Scientist: This site on RPB7, a subunit of eukaryotic DNA-directed RNA polymerase II, mixes hydrophobic, polar and charged side chains across strands and loops. How does an antibody Fv cover the oily parts without stranding polar groups away from water?

The target sequence is: MFFHVNLDHEILLHPRYFGPNLLQTVKQKLFSEVEGTCTGKYGFVVAVTTIDNIGVGLIQPGRGFVVYPVKYKAIVFRPFKGEVLEGIVTQVNKIGIFADIGPLSCFISKQSIPADMEFDSLSNPQCYKSKDEDAIIQVDDEIRIKIVGTRVDAKEIFAIGTLMDDYLGLIN

The starting Fv is: VH: QVQLVQSGAEVKKPGASVKVSCKAFGYTSDVYLMHWVRQAPGQGLEWVGWIFFLIDLYNYAQKFQGRVTMTRDTSISTAYMELSRLRSDDTAVYYCARSRPNKPGEIIWGQGTMVTVSS VL: DIQMTQSPSSVSASVGDRVTIACRASTSVRNSLNWYQQRPGKAPQLLIYAASNLKSGVPSRFSGSGSGTDFTLTINSLQPEDFATYYCQQYRYNPLTFGGGTKLEIK

Predicted complex (target, then binder):
């Protein structure tokens, strides 16, 4: 899901960048430092929408740079348990499937793939294939995934998914 | 920048086991595959397997099934490869190599660990 | 597994020569192909990623071309430091697979 959230970030500037365009420099540095990053608490930062506050600069003793605290708003992406998302298959192997769910990665274990889909190691490239061969899941295919869990650290969100339901799996 | 540092060279006798470590330094998340690739003297590169660092998932080459074990310790950002029942043709340099599931071409290599198996 | 076939297996050349190394994949890997240089006793060093993109710091005398199944590494005006072994490697499908290597020797 996408969320509009309030975030904080610290901008470090060397004094050589001080000048009449300081505010614009801080803004550009904020965009380059936060957009496309993942904060484990809030998810993947898609776009900065507003800059609410640029605080007073704090000189860092012994380092020769200034720290600006910035408050901003951004659109973030964060998957939730039970959410159904569309993904693009990136890897297929005997233990399961990796897929991209927008900017984030998801793994679907073999045990979370319907039993009528078998791993076909003889195909080149390798794939999961239904017994009647009506359905084939391979790299670049679009699949519908239900999120069964997430793993979150300070820098990444990673999802665990399943295809074990009638409305999940290969998208025609 | 992420850097991979491997444990030092090992000399082993046939029938023994070896455990090679690979520690990641720098801005690292746990969302990556650690591959192990070996190179016998004067030979090409041979994929051994990978471990997914975030959760304990692994995929081994068929040739090494039953002899290789890959583990990791997320608290110290270290991956391990253990190869058992060593024989002389296991003599090689063993590399760790990191890739991300969604950016598989961005591969970072360790310096290599020489493993020598001799009587 | 995707087979990667390099040719030639070795080549002798002189400083200043132009050398071309070929790599063929058993199925299309689109542009998901790396080229590595490996000097004796060293880890492989990435030269070219995504078939044609030079890694930062790699001299412009190196170039890569091709897509799908057929790829080429070209070295213009060989330098003494270019005598090494070169590998192609695909990363589109598991497992990662490597070409057999091309040893570039001084004539």
């Amino acid at each position: 899901m996408f969320f509009h959230v309030n975030l904080d970030h610290e901008i470090l500037l060397h004094p050589r960048y001080f000048g009449p365009n300081l505010l614009q420099t801080v803004k550009q540095k904020l965009f380059s430092e936060v957009e496309g990053t993942c904060t484990g608490k809030y998810g993947f930062v898609v776009a900065v929408t507003t800059i609410d506050n640029i605080g007073v600069g704090l000189i860092q003793p012994g380092r020769g740079f200034v720290v600006y605290p910035v408050k901003y708003k951004a659109i973030v992406f964060r998957p939730f348990k039970g959410e159904v998302l569309e993904g693009i298959v990136t890897q297929v192997n005997k233990i399961g499937i990796f897929a991209d769910i927008g900017p984030l990665s998801c793994f679907i274990s073999k045990q979370s793939i319907p039993a009528d889909m078998e791993f076909d190691s003889l195909s080149n490239p390798q794939c999961y294939k239904s017994k009647d061969e009506d359905a084939i899941i391979q790299v670049d295919d679009e699949i519908r995934i239900k999120i069964v869990g997430t793993r979150v650290d300070a820098k990444e969100i990673f999802a665990i998914g399943t295809l074990m339901d009638d409305y999940l799996g290969l998208i025609n | 920048q992420v850097q991979l540092v491997q444990s030092g060279a090992e000399v082993k006798k046939p029938g023994a086991s070896v455990k090679v470590s690979c520690k990641a330094f720098g801005y690292t998340s746990d969302v990556y595959l650690m591959h192990w690739v070996r190179q016998a003297p004067g030979q090409g590169l041979e994929w051994v397997g990978w471990i997914f660092f975030l959760i304990d998932l692994y995929n081994y080459a068929q040739k090494f099934q039953g002899r290789v074990t890959m583990t990791r310790d997320t608290s110290i950002s270290t991956a391990y490869m253990e190869l058992s029942r060593l024989r002389s043709d296991d003599t090689a340099v063993y590399y760790c190599a990191r890739s991300r599931p969604n950016k598989p071409g961005e591969i970072i290599w360790g310096q290599g660990t020489m493993v020598t198996v001799s009587s | 597994d995707i087979q990667m076939t390099q040719s030639p297996s070795s080549v002798s050349a002189s400083v200043g020569d132009r050398v071309t190394i070929a790599c063929r994949a058993s199925t299309s890997v689109r542009n998901s192909l790396n080229w590595y240089q490996q000097r004796p006793g060293k880890a492989p060093q990435l030269l070219i990623y995504a078939a044609s993109n030079l890694k930062s710091g790699v001299p412009s005398r190196f170039s890569g071309s091709g897509s799908g199944t057929d790829f080429t590494l070209t070295i213009n005006s060989l330098q003494p430091e270019d005598f090494a072994t070169y590998y192609c490697q695909q990363y589109r499908y598991n497992p990662l697979t490597f070409g057999g290597g091309t040893k570039l020797e001084i004539k």

Colleague: We can compare variants, numbering residues sequentially along each chain rather than by an antibody scheme. The structures and the binding changes alike are computed predictions, not measurements.

Scientist: The first trial is heavy-chain L33F, in CDR-H1. What does the leucine touch, and how does the mutation fare?

Colleague: The starting Fv cannot be placed reliably on the target, so the leucine's contacts are unknown. With phenylalanine, predicted affinity is higher, and this variant becomes the current lead. The new ring rests against target F98, which suggests that a broader aromatic surface suits this spot.

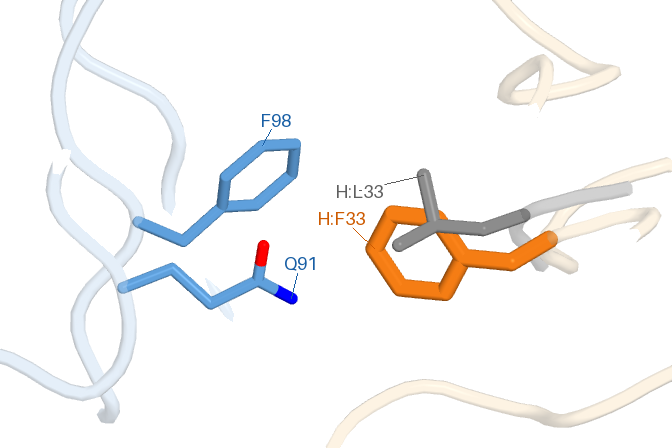
Heavy-chain L33F beside target Q91 and F98, with the old side chain in gray, the new one in orange and target residues in blue. Here and below, any dashes link polar atoms that lie close in one sampled model; a bond that most other predictions lack is treated as absent in the text.

Scientist: What about heavy-chain S29N, in the same loop?

Colleague: The serine forms a hydrogen bond with target D153. The variant scores far below the current lead, so serine stays. No dependable binding geometry emerges for asparagine. It can also form hydrogen bonds, but its longer side chain may not fit where the small hydroxyl does.

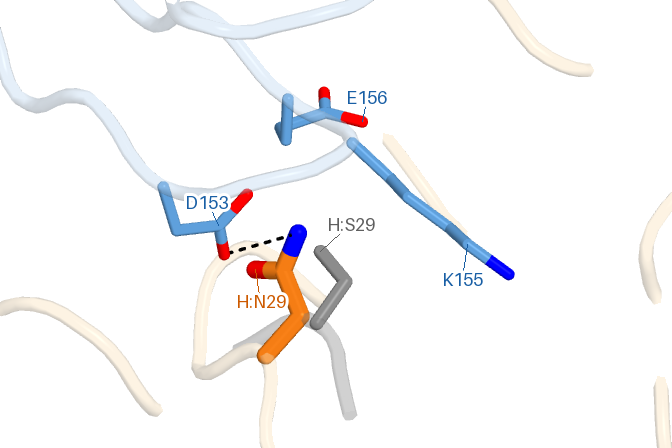
Heavy-chain S29N with target D153, K155 and E156.

Scientist: Over in CDR-L1, what does light-chain S32R do?

Colleague: This serine has no consistent contact with the target. The modelled interface improves greatly, and the mutation is carried forward. Arginine forms a salt bridge with target D140, probably because it offers both the reach and the positive charge that serine lacks. Elsewhere, heavy-chain N102 gains a hydrogen bond to the backbone of target G102, while light-chain R92 stops packing against target V139.

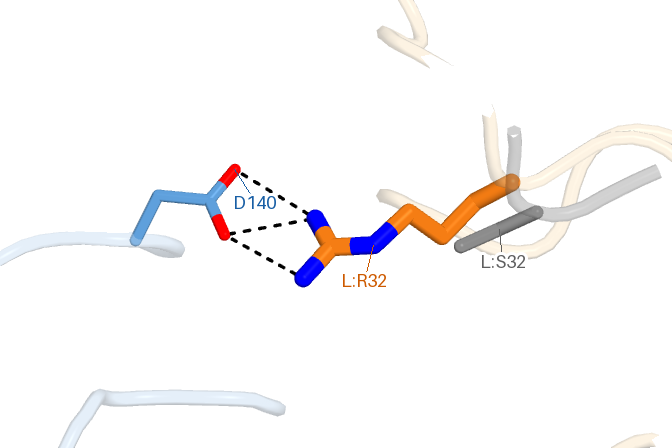
Light-chain S32R with target D140.

Scientist: Light-chain Y93W enlarges an aromatic residue in CDR-L3. How does it compare?

Colleague: The tyrosine lies against target P125 and V139. The tryptophan variant is expected to be a weaker binder, so tyrosine is retained. Tryptophan meets the same partners, and light-chain N94 even gains a hydrogen bond to the backbone of target V92. The contacts do not explain the decline.

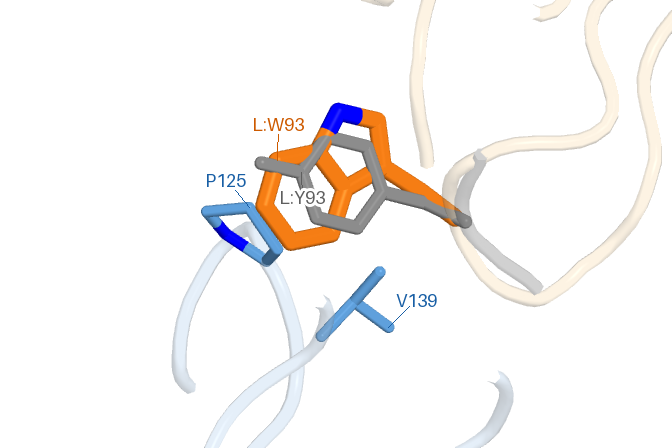
Light-chain Y93W with target P125 and V139.

Scientist: And light-chain N94S, next door?

Colleague: The asparagine is hydrogen-bonded to target Q91. The serine variant scores above the current lead and replaces it. Serine gives up that bond and only grazes target V92 and Q126, so no new contact clearly accounts for the gain. Perhaps a smaller residue is easier to accommodate. A hydrogen bond is not automatically a net benefit, since both partners must give up water to form it.

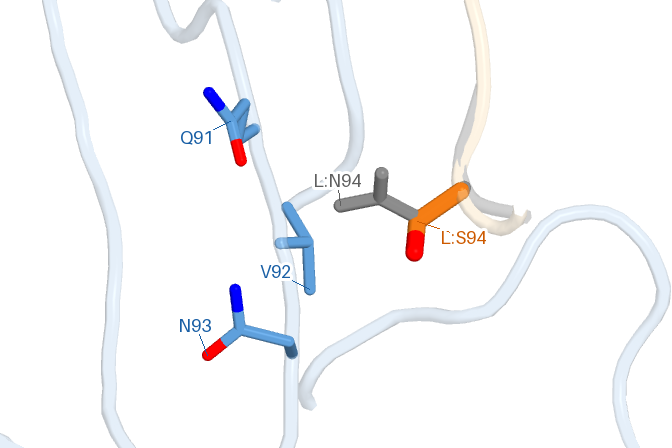
Light-chain N94S with target Q91, V92 and N93.

Scientist: What happens with light-chain Y93P?

Colleague: In the current lead, that tyrosine still covers target P125 and V139. Predicted affinity is much lower with proline, and the mutation is dropped. The complex becomes too uncertain to assign contacts. Proline removes the aromatic surface and restricts the backbone, and either could matter. Taken with the tryptophan result, this suggests that tyrosine's particular size and shape suit the position.

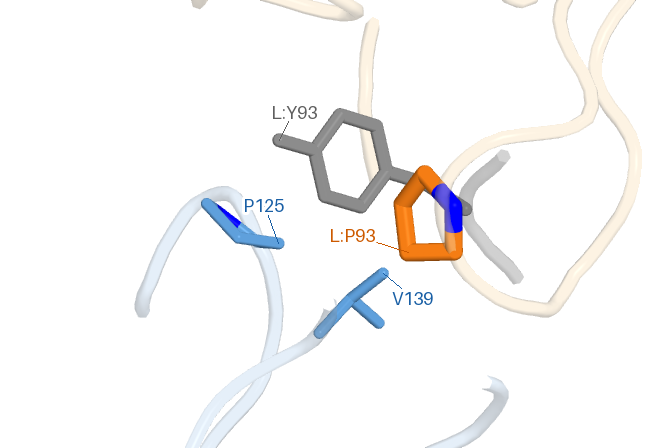
Light-chain Y93P with target P125 and V139.

Scientist: Heavy-chain Y58F removes a hydroxyl in CDR-H2. Does that matter?

Colleague: The tyrosine makes only glancing contact with target I95. Predicted affinity is essentially unchanged, and the current lead keeps tyrosine. Phenylalanine brushes the same residue just as lightly, so the hydroxyl seems to contribute little.

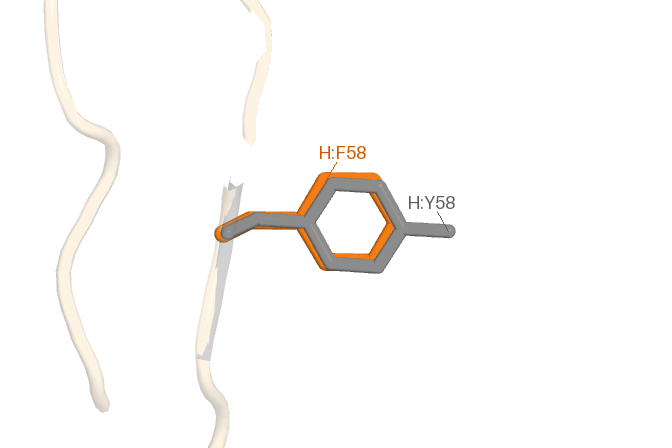
Heavy-chain Y58F, with no target residue near enough to be drawn.

Scientist: How about its neighbour, with heavy-chain L57Y?

Colleague: The leucine nestles against target I95 and F107. The modelled interface deteriorates sharply, so leucine remains. The variant has no trustworthy placement on the target. A plausible reading is that tyrosine's long, rigid ring and polar tip fit poorly against a hydrophobic patch that accommodates leucine.

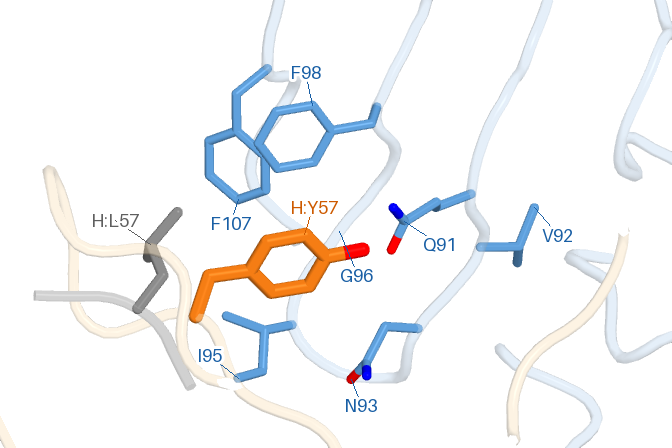
Heavy-chain L57Y with nearby target residues, including I95, F98 and F107.

Scientist: Heavy-chain W50L, also in CDR-H2, goes from aromatic to aliphatic. What follows?

Colleague: The tryptophan presses against target I95 and F98. The leucine variant is expected to be a far weaker binder and is set aside. How it would sit on the target is unresolved. Leucine probably cannot span the hydrophobic surface that the broad indole covers, and it has no side-chain hydrogen-bond donor.

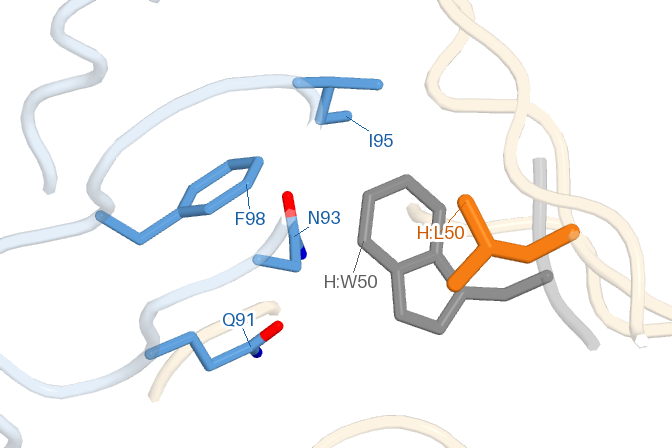
Heavy-chain W50L with target Q91, N93, I95 and F98.

Scientist: What does light-chain S94R do in CDR-L3?

Colleague: The serine just skims target V92 and Q126. Arginine scores far below it, so serine is kept. The Fv adopts a different pose, in which the new residue makes a backbone hydrogen bond with target Q28, leans on target F31 and forms a salt bridge with target E35. Those contacts sound attractive, but they belong to another arrangement and cannot be added to the earlier ones. Since serine outperforms both asparagine and arginine, the position appears to favor a small side chain.

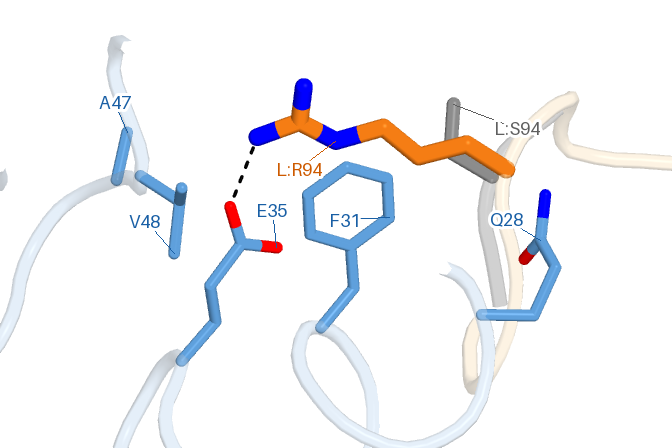
Light-chain S94R, with the old binder laid onto the new pose, near target Q28, F31, E35, A47 and V48.

Scientist: Back in CDR-H1, how does heavy-chain D30Y fare?

Colleague: The aspartate has only marginal contact with target D153. The two variants score about level, and the current lead is unchanged. The tyrosine residue makes a backbone hydrogen bond with target D153, but neither that bond nor removing a negative charge near another seems to bring a net benefit.

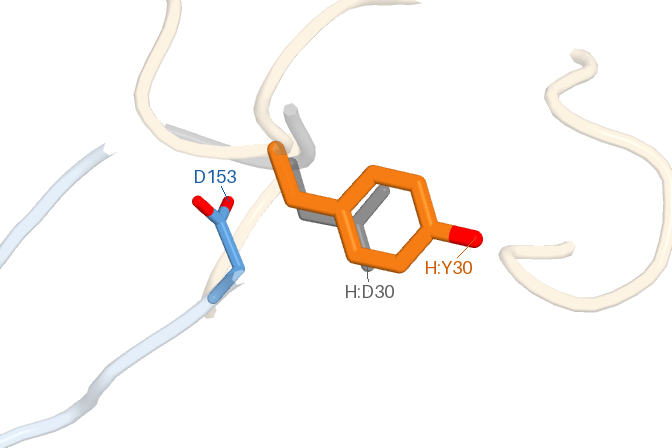
Heavy-chain D30Y with target D153.

Scientist: And light-chain R32P, in CDR-L1?

Colleague: That arginine is salt-bridged to target D140. With proline, predicted affinity is lower, so arginine stays. Proline finds no lasting target contact, and light-chain R30 also loses its packing against target D140. Both serine and proline trail arginine here, which supports the value of the charge pair, although proline may also disturb the loop.

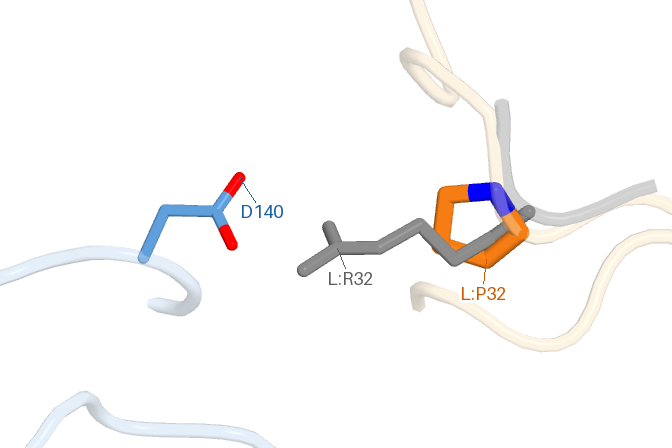
Light-chain R32P with target D140.

Scientist: Light-chain R30N replaces another arginine in that loop. What is the result?

Colleague: This arginine both packs against target D140 and forms a salt bridge with it. The modelled interface is about as good after the mutation, which is not adopted. Asparagine makes a hydrogen bond to the same aspartate. That may be compensation enough, especially with light-chain R32 still supplying positive charge.

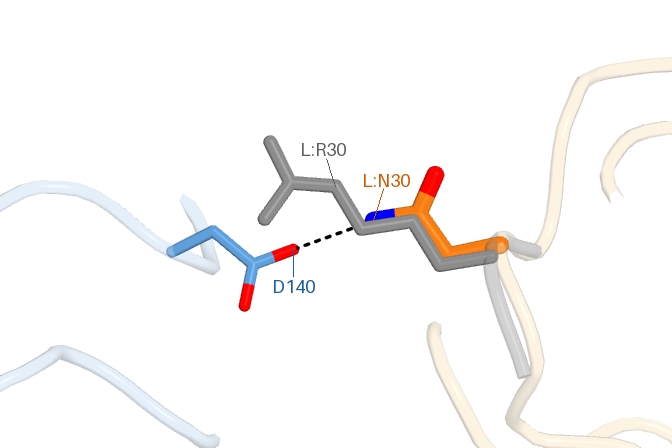
Light-chain R30N with target D140.

Scientist: Heavy-chain I55L swaps one isomer for another in CDR-H2. How do they compare?

Colleague: The isoleucine sits against target F158. The leucine variant is expected to be a stronger binder and becomes the current lead. Leucine contacts target F107 and I160 instead. Size and hydrophobicity hardly change, so moving the branch one carbon farther from the backbone probably gives a better fit to these strand residues.

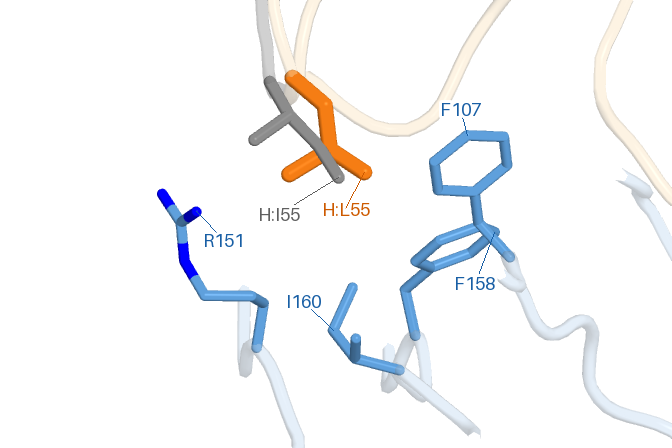
Heavy-chain I55L with target F107, R151, F158 and I160.

Scientist: Which design comes out best overall?

Colleague: The one with heavy-chain L33F/I55L and light-chain S32R/N94S. It scores far above the starting Fv, and its interface is predicted with confidence.

Its sequence is: VH: QVQLVQSGAEVKKPGASVKVSCKAFGYTSDVYFMHWVRQAPGQGLEWVGWIFFLLDLYNYAQKFQGRVTMTRDTSISTAYMELSRLRSDDTAVYYCARSRPNKPGEIIWGQGTMVTVSS VL: DIQMTQSPSSVSASVGDRVTIACRASTSVRNRLNWYQQRPGKAPQLLIYAASNLKSGVPSRFSGSGSGTDFTLTINSLQPEDFATYYCQQYRYSPLTFGGGTKLEIK

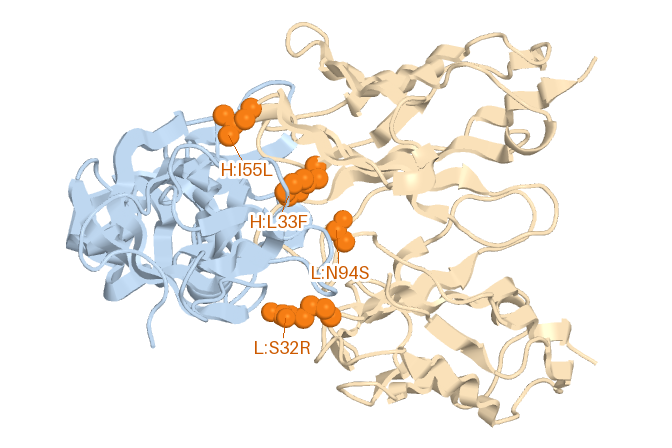
The whole final complex, with the target in pale blue, the binder in pale orange and the side chains that differ from the start as orange spheres.

Scientist: So what does this target want from a binder?

Colleague: The predictions favor closely fitted hydrophobic cover for target I95, F98, F107, F158 and I160. That means aromatic rings at heavy-chain F33 and W50, the latter also hydrogen-bonding to target Q91, and leucines at heavy-chain 55 and 57. Heavy-chain V31, F52 and L54 complete the cover, though no trial tests them.

Around that patch, they favor positive charge facing target D140, most clearly from light-chain R32. Light-chain R30 and R92 also pair with that aspartate, although asparagine serves about as well at light-chain 30. Tyrosine is preferred at light-chain 93, against target P125 and V139, and small serines at heavy-chain 29 and light-chain 94. In the untested CDR-H3, heavy-chain R100 pairs with target E156, and heavy-chain N102 hydrogen-bonds to the target backbone from G102 to L104. Heavy-chain 30 and 58 tolerate the mutations tried.

The predictions argue against enlarging those serines, putting tyrosine at heavy-chain 57, shrinking heavy-chain W50, placing tryptophan at light-chain 93, or introducing proline at light-chain 32 or 93. They favor side chains matched in shape and charge to each part of the site, and an extra contact alone is no assurance of a better design.